The binder covers a largely helical face of a MarR family transcriptional regulator from Streptomyces. Aromatic and aliphatic side chains make up much of this surface, with polar and charged groups among them and loops and short strands at its edges.

The target sequence is: MITPTKGIAPDRCLLAVGAQVLLQLDEPRSVSQTWARLKTWRAGHGHSSPVSFGWFVLALDVLYSMGAIELDQDILVARSMHAAPLER

The binder is an antibody Fv, which starts as: VH: QVQLPESGPRLVKPSETLSLTCSVSGESISKSFTLWTWIRQHPGKGLEWIGNIDSEESTDYSPSLKTRLTISIDTSKNQFYLRLNSATAADTAVYYCARRELTLRRYGFAAALMYVWGQGTTVTVSS VL: DIVMTQSPLSLPVTPGEPASISCRSSQSLLASNGKNLLDWYLQKPGQSPQLLIYLASNRASGVPDRFSGSGSGTYFTLKISRVEAEDVGVYYCMQSYQSTPTFGQGTKVEIK

This is the structural model for those sequences.
């Protein structure tokens, strides 16, 4: 894995968006609540470039593949990352 | 089967408000993984995304329409709405509602896809 | 907004022969995970649009395998390996890289 290139705005990298998503999961939240909260958080923290819903979905997929989140029914839960023997 | 019939006046006078309803049948509009979406198709042109709303009432609007545009949702009626103020002839189009939804797989999320569209309703803005 | 430019705008075809439609974006649609935020839709005569291809190369559910998508960055192609009469209509590419999705102008495919 190659780290993001310096000079790329943080809100344009899927790992950066993923980190911002994790900030919204200080407690378990639905996917819709997480999305709404991310948009509000970004507006309030000087991230004037809106994130697309497509990027949000890709960020969730990245986080899930890394073991950083779980989905329990409709609820996203943040996790500590570790090597889990999950189906691929 | 999920269906998204659009309804509303077919003729709107210039400067008046264009108002449309999308009625969701076959599933709950409160579905968590879903952006309830408006898209229009201009005569002789292609498709234009207008905006969307989710069950948390969070909206996204096309920047070109934002100052005139309101999208709202009524979960008790299983409907969402388009309101476009100060209509002009440029707003003449076929208007579609669509469901953009997150496709879940056993191992995670796949994409945000628009598999379900309404049939479309023609709105003409004319004197 | 990202401008999506399709070519050709009109494509007369003979059934049984291949067809190819291109879509060019004014900015890269490639996300940092290697996926391109580009979808293809078909609008058959008298119908609403239907999803064909998502993330540049994945066929939507129920779409025949004669349809394929390829490309990356700013240039994308939809191919039909052997055109059938039911494939007529207007094909649109759409980007979802920005928060405001935008569509190409459409390519009208019709039988010669």
């Amino acid at each position: 894995m190659i780290t993001p290139t310096k000079g790329i705005a943080p809100d344009r990298c899927l790992l950066a968006v993923g980190a911002q998503v994790l900030l919204q999961l200080d407690e378990p939240r639905s996917v819709s609540q997480t999305w709404a909260r991310l948009k509000t958080w970004r507006a309030g923290h000087g991230h004037s470039s809106p994130v697309s819903f497509g990027w949000f979905v890709l960020a969730l997929d990245v986080l899930y593949s890394m073991g950083a989140i779980e989905l329990d029914q409709d609820i996203l839960v943040a996790r500590s990352m570790h090597a889990a023997p999950l189906e691929r | 089967q999920v269906q998204l019939p659009e309804s509303g006046p077919r003729l709107v006078k210039p400067s008046e408000t264009l108002s449309l309803t999308c009625s969701v049948s076959g599933e709950s509009i409160s579905k968590s993984f879903t952006l309830w979406t408006w898209i229009r198709q201009h005569p002789g042109k292609g498709l234009e995304w207008i905006g969307n709303i989710d069950s948390e009432e969070s909206t996204d609007y096309s920047p070109s329409l934002k100052t005139r545009l309101t999208i709202s949702i009524d979960t008790s009626k299983n409907q969402f709405y388009l309101r476009l103020n100060s209509a002009t002839a440029a707003d003449t189009a076929v208007y579609y509602c669509a469901r953009r939804e997150l496709t879940l797989r056993r191992y995670g999320f796949a994409a945000a896809l628009m598999y379900v569209w309404g049939q479309g309703t023609t709105v003409t803005v004319s004197s | 907004d990202i401008v999506m430019t399709q070519s050709p705008l009109s494509l007369p075809v003979t059934p049984g022969e291949p067809a190819s439609i291109s879509c060019r974006s004014s900015q890269s649609l490639l996300a940092s995970n290697g996926k391109n935020l580009l979808d293809w839709y078909l609008q058959k005569p008298g119908q609403s649009p239907q999803l064909l291809i998502y993330l540049a190369s994945n066929r939507a559910s129920g779409v025949p395998d004669r349809f394929s998508g390829s490309g990356s960055g700013t240039y994308f192609t939809l191919k039909i390996s052997r055109v059938e009469a039911e494939d007529v209509g207007v094909y649109y590419c759409m980007q979802s890289y920005q928060s405001t999705p935008t569509f190409g102008q459409g390519t009208k495919v019709e039988i010669k």

Nothing here has been tested at the bench, so every structure and every change in binding is a model's prediction. Heavy and light chain residues carry the prefixes H: and L:, and target residues carry none. Numbering runs sequentially along each chain rather than by an antibody scheme. Each design is made from the current lead and compared with it, beginning with the starting antibody.

Does H:S32V/H:F109K make the binder stick better to the target? H:S32, in CDR-H1, hydrogen bonds to D74 and makes a backbone hydrogen bond with the target's own S32. H:F109, in CDR-H3, rests against L60, L71 and L76 and has a backbone hydrogen bond to D61.

No, predicted binding gets worse, and the model cannot place the antibody with confidence. Valine removes a hydroxyl, and lysine puts a charge where a ring sat among leucines. Either could be costly, and this pair cannot tell us which.

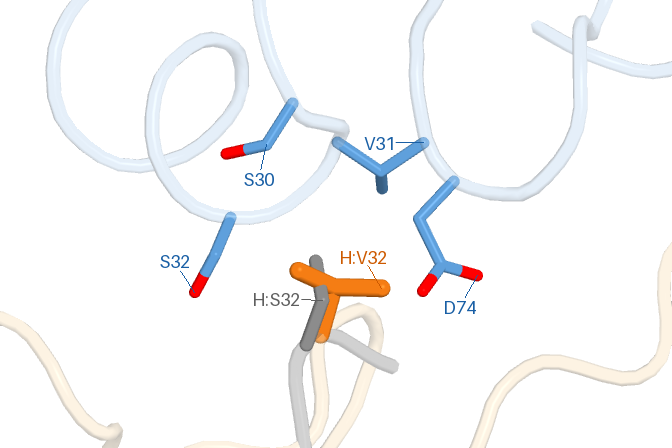
H:S32V beside target S30, V31, S32 and D74, with the old side chain in gray, the new one in orange and the target's residues in blue. Only one of the repeated predictions is pictured each time, with dashes for its possible hydrogen bonds; the text goes by what most predictions agree on, which may be fewer bonds.

Is L:Y97L likely to strengthen binding? This CDR-L3 tyrosine lies against W55 and makes backbone hydrogen bonds with S52 and W55.

No, it probably weakens it, according to the model, and no reliable pose emerges. Leucine has the same backbone, so the likely loss is the ring, whose broad face suits a tryptophan better than a branched chain does.

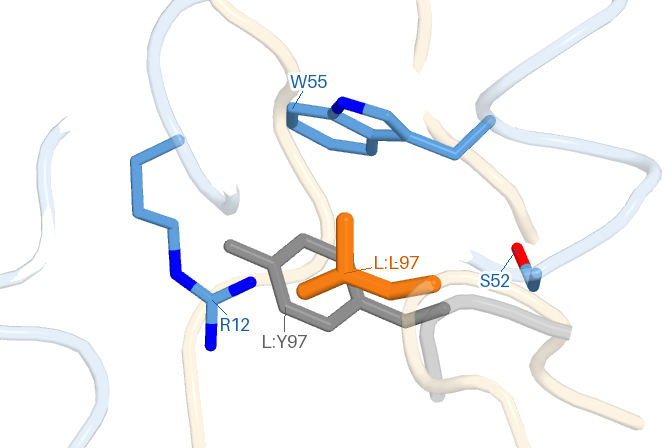
L:Y97L with target R12, S52 and W55.

H:R106 belongs to CDR-H3 but has no consistent contact with the target. Is H:R106N an improvement or a regression?

A regression in predicted binding, again with an uncertain pose. The contacts do not explain it. The arginine might support the loop's shape or contribute through its charge at a distance, but that is conjecture.

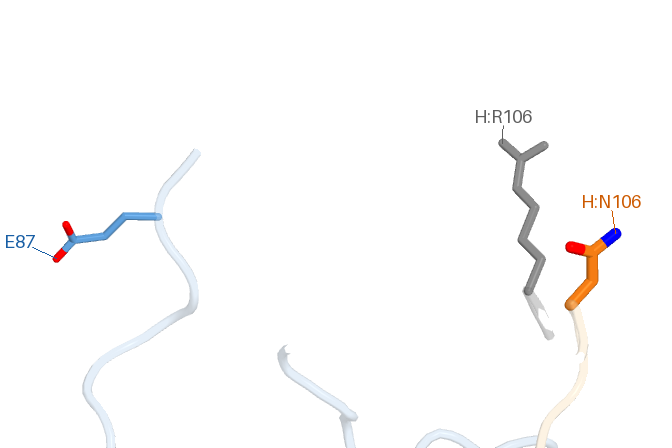
H:R106N with target E87.

H:G108 in CDR-H3 only grazes D61 and Y64, while L:S99 in CDR-L3 sits against P50 and S52. How would you categorise H:G108V/L:S99L: affinity-enhancing, affinity-reducing or affinity-neutral?

Affinity-reducing in the prediction, and by a large margin. There is no trustworthy pose to inspect. Both substitutions add bulk close to the target, and valine also restricts a backbone that glycine leaves flexible, so crowding or loop strain is plausible at either site. The starting antibody remains the current lead.

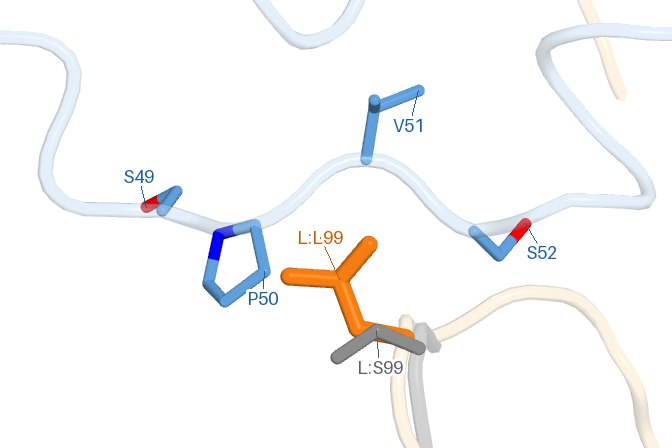
L:S99L, laid onto the earlier design's pose, with target S49, P50, V51 and S52.

Is H:L104I/L:S32D a poorer binder than the current lead? H:L104 in CDR-H3 touches L71, and L:S32 in CDR-L1 hydrogen bonds to the backbone of L14.

No, it is predicted to be a better binder, and both substitutions carry forward. H:I104 stays on L71. L:D32 keeps the bond to L14 and now also packs against C13 and L14, while H:F109 gains packing with D61. A carboxylate is a good partner for a backbone NH and may fit this edge more snugly, although we cannot divide the credit between the two changes.

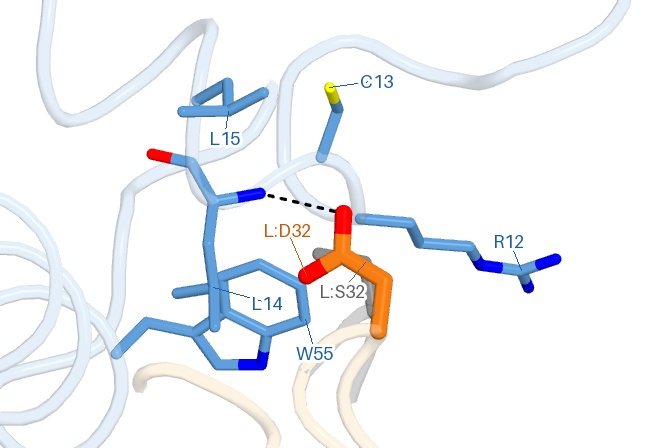
L:S32D with target R12, C13, L14, L15 and W55.

H:D60 in CDR-H2 forms a salt bridge with K39, and L:N33 in CDR-L1 leans on L14. Does H:D60Q/L:N33W bind more tightly than the current lead?

No, modelled binding is weaker. H:Q60 merely brushes W35 and K39, L:W33 meets V62 in place of L14, and H:L102 loses contact with V31. Giving up the charge pair is a plausible cause, but the bulky tryptophan may share the blame.

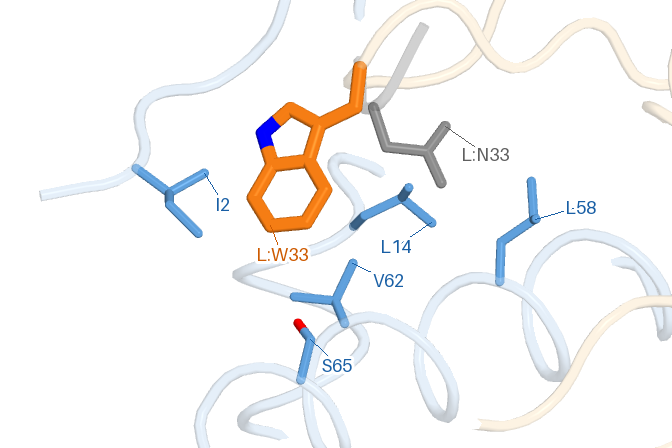
L:N33W with target I2, L14, L58, V62 and S65.

Would H:S32G/H:Y107L help the binder hold on? In the current lead, H:S32 hydrogen bonds to target S32 and touches D74, while H:Y107 in CDR-H3 scarcely reaches Y64.

No, predicted binding stays roughly where it was, so the lead stands. H:G32 makes only faint contact with S32, and H:L107 with D61 and Y64. H:F33 lets go of L71, but H:R100 picks up F53 and H:F109 picks up L76. These shifts may offset one another. Evidently the hydroxyl of H:S32 can be spared, at least in this pairing.

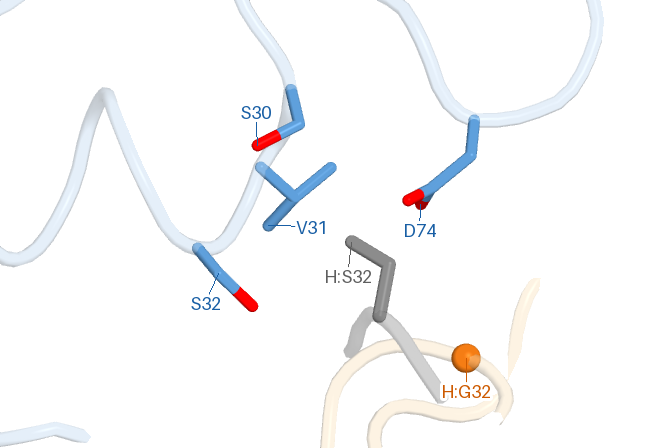
H:S32G with target S30, V31, S32 and D74.

H:A111 in CDR-H3 is just within reach of V57, and L:S99 still lies against P50 and S52. Should we expect H:A111H/L:S99D to strengthen binding?

No, the prediction is that it probably weakens it. Histidine adds no real contact with V57, and aspartate keeps the serine's neighbours. L:Y97 gains a backbone hydrogen bond with R12, but H:L102 leaves V31 and L:K35 leaves L58. The added bulk or the unpaired charge may disturb the fit, and neither is tested alone.

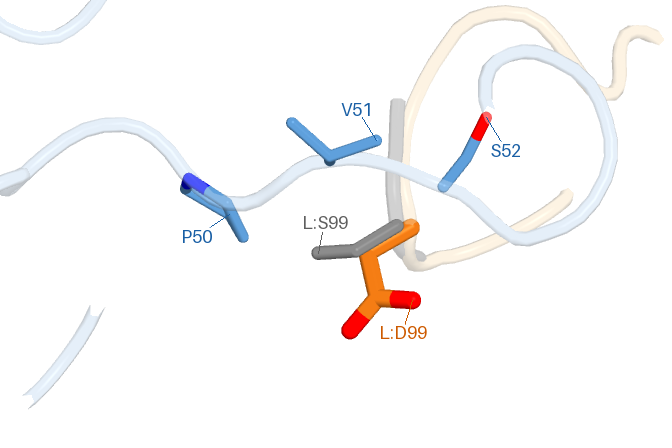
L:S99D with target P50, V51 and S52.

H:D54 in CDR-H2 makes only glancing contact with S32 and W35. Is H:D54N a step forward or a step back?

A step forward in predicted binding, and it becomes the current lead. H:N54 hydrogen bonds to the backbone of S32. Around it, H:S55 gains a hydrogen bond to S32, H:T59 gains a backbone hydrogen bond to K39, and H:D60 packs against that lysine. The contacts of H:L102 with V31 and L:K35 with L58 are lost, so those losses alone need not sink a design. An amide can donate a hydrogen bond to a backbone carbonyl, which a carboxylate cannot, and this probably helps CDR-H2 settle against the helix.

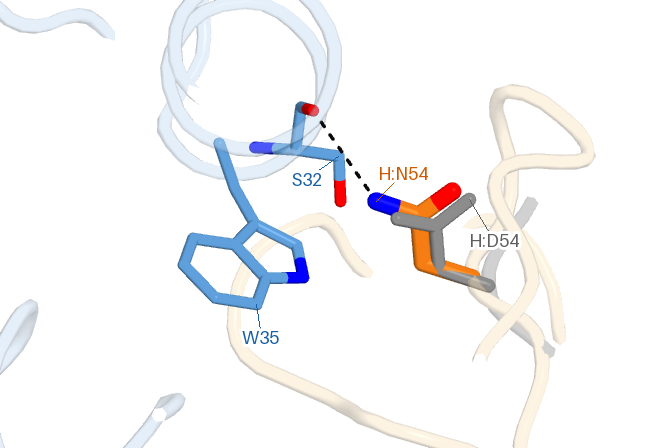
H:D54N with target S32 and W35.

L:Q98 in CDR-L3 hardly touches S52. Would you class L:Q98S as enhancing affinity, reducing it or leaving it alone?

The model finds it affinity-neutral, and it is not kept. Serine is just as loosely associated with S52, which suggests that this side chain does little work at the interface.

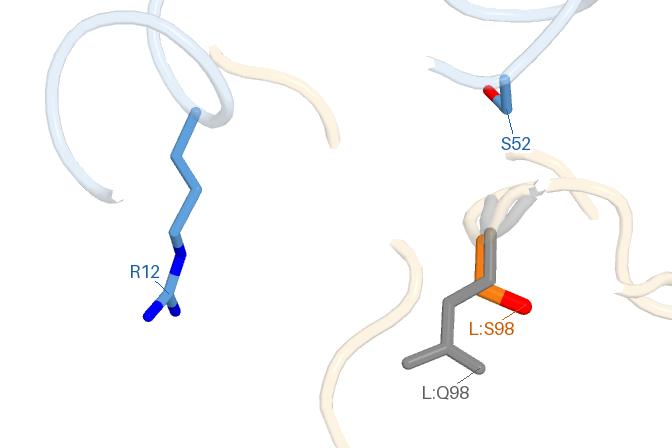
L:Q98S with target R12 and S52.

Does H:S55V/L:P101L give us a poorer binder? H:S55 in CDR-H2 hydrogen bonds to target S32, and L:P101 in CDR-L3 has no lasting contact with the target.

No, a better one by prediction, and both substitutions join the current lead. H:V55 only skims S32, and L:L101 remains out of contact. However, H:S32 trades a backbone hydrogen bond with target S32 for another hydrogen bond to it, and H:E56 now bonds to that serine and packs on A36. H:D60 loses its extra packing with K39, and L:S99 leaves P50. The benefit looks indirect, perhaps a resettling of the loops, and cannot be assigned to either substitution.

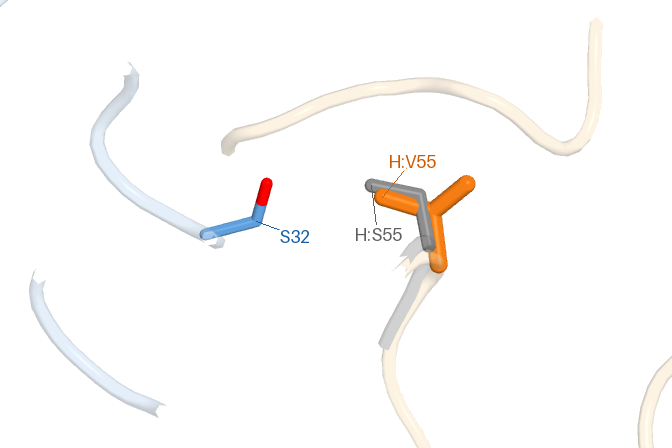
H:S55V with target S32.

L:S99 now rests on S52 alone. Does L:S99E tighten binding?

No, computed binding is weaker. The glutamate touches P50 instead of S52, and in the other chain H:E56 loses its hydrogen bond to S32. Leucine, aspartate and glutamate have all appeared here in losing designs, though only glutamate on its own. The simplest inference is that this spot prefers a small side chain.

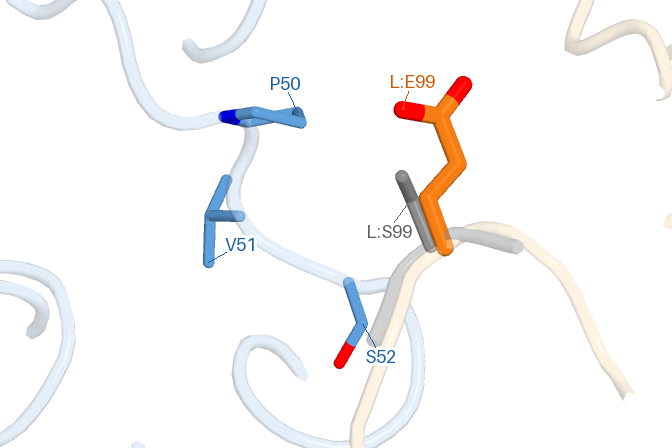
L:S99E with target P50, V51 and S52.

In the current lead, L:Q98 still has only marginal contact with S52. Does L:Q98S make the binder stick better in this changed setting?

No, predicted binding again stays about the same, and the glutamine is retained. The serine grazes S52 as before, so the nearby L:P101L does not seem to have given this position a role.

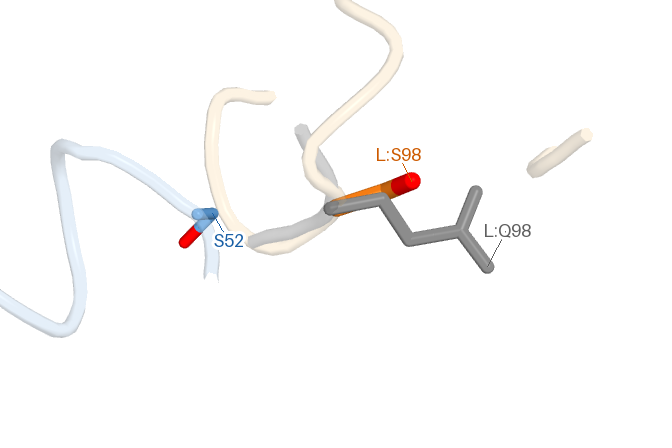
L:Q98S with target S52.

Is H:D60T likely to strengthen binding? The aspartate still makes its salt bridge with K39.

No, it probably weakens it, going by the model. Threonine manages a hydrogen bond to K39, and L:L37 gains contact with W55. But H:S32 and H:E56 each lose a hydrogen bond to S32, and H:R100 loses F53. Both neutral replacements for H:D60 occur in weaker designs, which suggests that K39 wants an opposite charge and that a hydrogen bond is not enough.

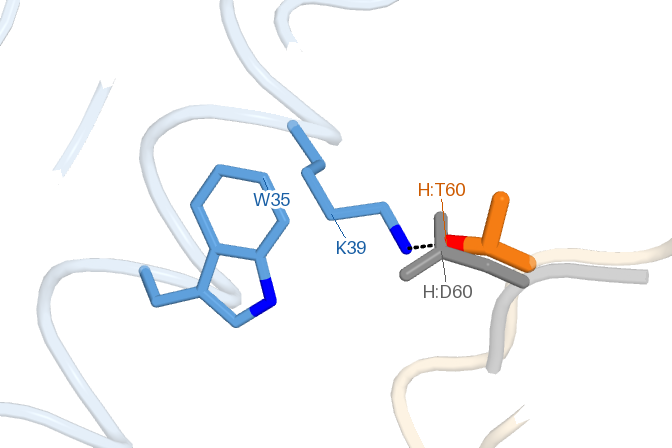
H:D60T with target W35 and K39.

H:R100 in CDR-H3 packs against F53, and L:Q98 remains at the fringe of S52. Is H:R100D/L:Q98S an improvement or a regression?

Neither, as it is predicted to perform on par, and the lead is unchanged. H:D100 barely reaches F53, and L:S98 brushes R12 and S52. L:L37 gains W55 and L:S99 regains P50, while H:E56 loses its bond to S32. Since L:Q98S is neutral alone, the charge reversal appears tolerated too, perhaps because H:L35 and H:A112 also cover F53.

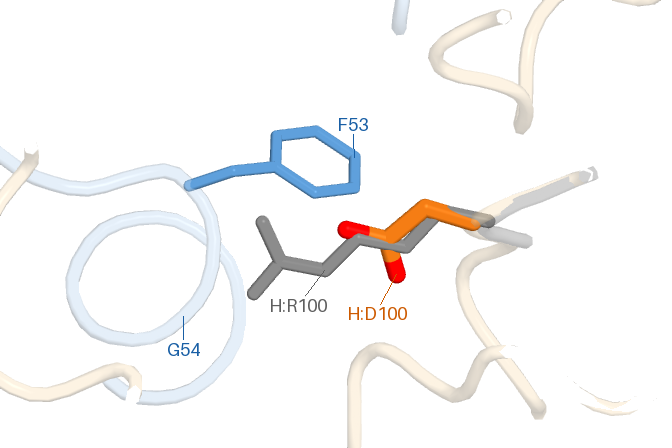
H:R100D with target F53 and G54.

The best design overall therefore carries H:D54N/H:S55V/H:L104I/L:S32D/L:P101L. It is predicted to bind far better than the starting antibody, with a confidently modelled interface.

Its sequence is: VH: QVQLPESGPRLVKPSETLSLTCSVSGESISKSFTLWTWIRQHPGKGLEWIGNINVEESTDYSPSLKTRLTISIDTSKNQFYLRLNSATAADTAVYYCARRELTIRRYGFAAALMYVWGQGTTVTVSS VL: DIVMTQSPLSLPVTPGEPASISCRSSQSLLADNGKNLLDWYLQKPGQSPQLLIYLASNRASGVPDRFSGSGSGTYFTLKISRVEAEDVGVYYCMQSYQSTLTFGQGTKVEIK

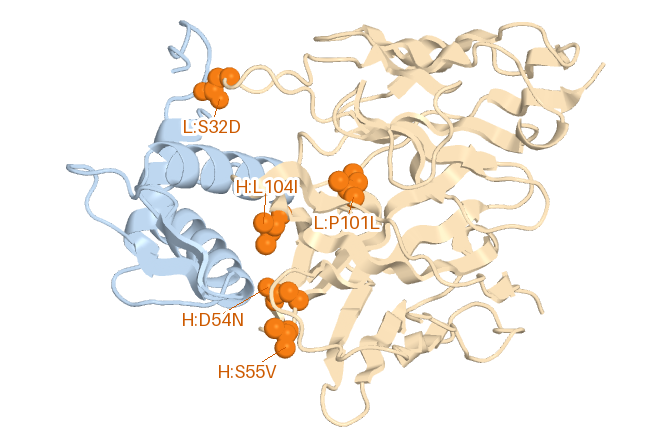
The whole final complex, with the target in pale blue, the binder in pale orange and the side chains that differ from the start as orange spheres.

So what does this target want from a binder? The predictions favor hydrophobic cover for its nonpolar face: H:F109 against L60, Y64, I69 and L71, H:I104 on L71, H:F33 on V31, H:L102 on V57, H:L35 and H:A112 on F53, L:L37 on L58, and the ring of L:Y97 on W55. Of these, only L:Y97 is tested alone.

At the edges they favor well-matched polar groups: an amide at H:54 for the backbone of S32, a carboxylate at H:60 for K39, and a small residue at L:99 beside S52. Aspartate at L:32, by the backbone of L14, is also favored, as are H:V55 and L:L101, though each arrives as part of a pair. L:Q98 and H:R100 appear to have room for change.

The predictions argue against neutralising H:D60, swapping the ring of L:Y97 for leucine, enlarging L:S99, or replacing H:R106 with asparagine, however idle it looks. With less certainty, since the evidence comes from paired substitutions, they also discourage a charge at H:F109 and extra bulk at H:G108, H:A111 or L:N33.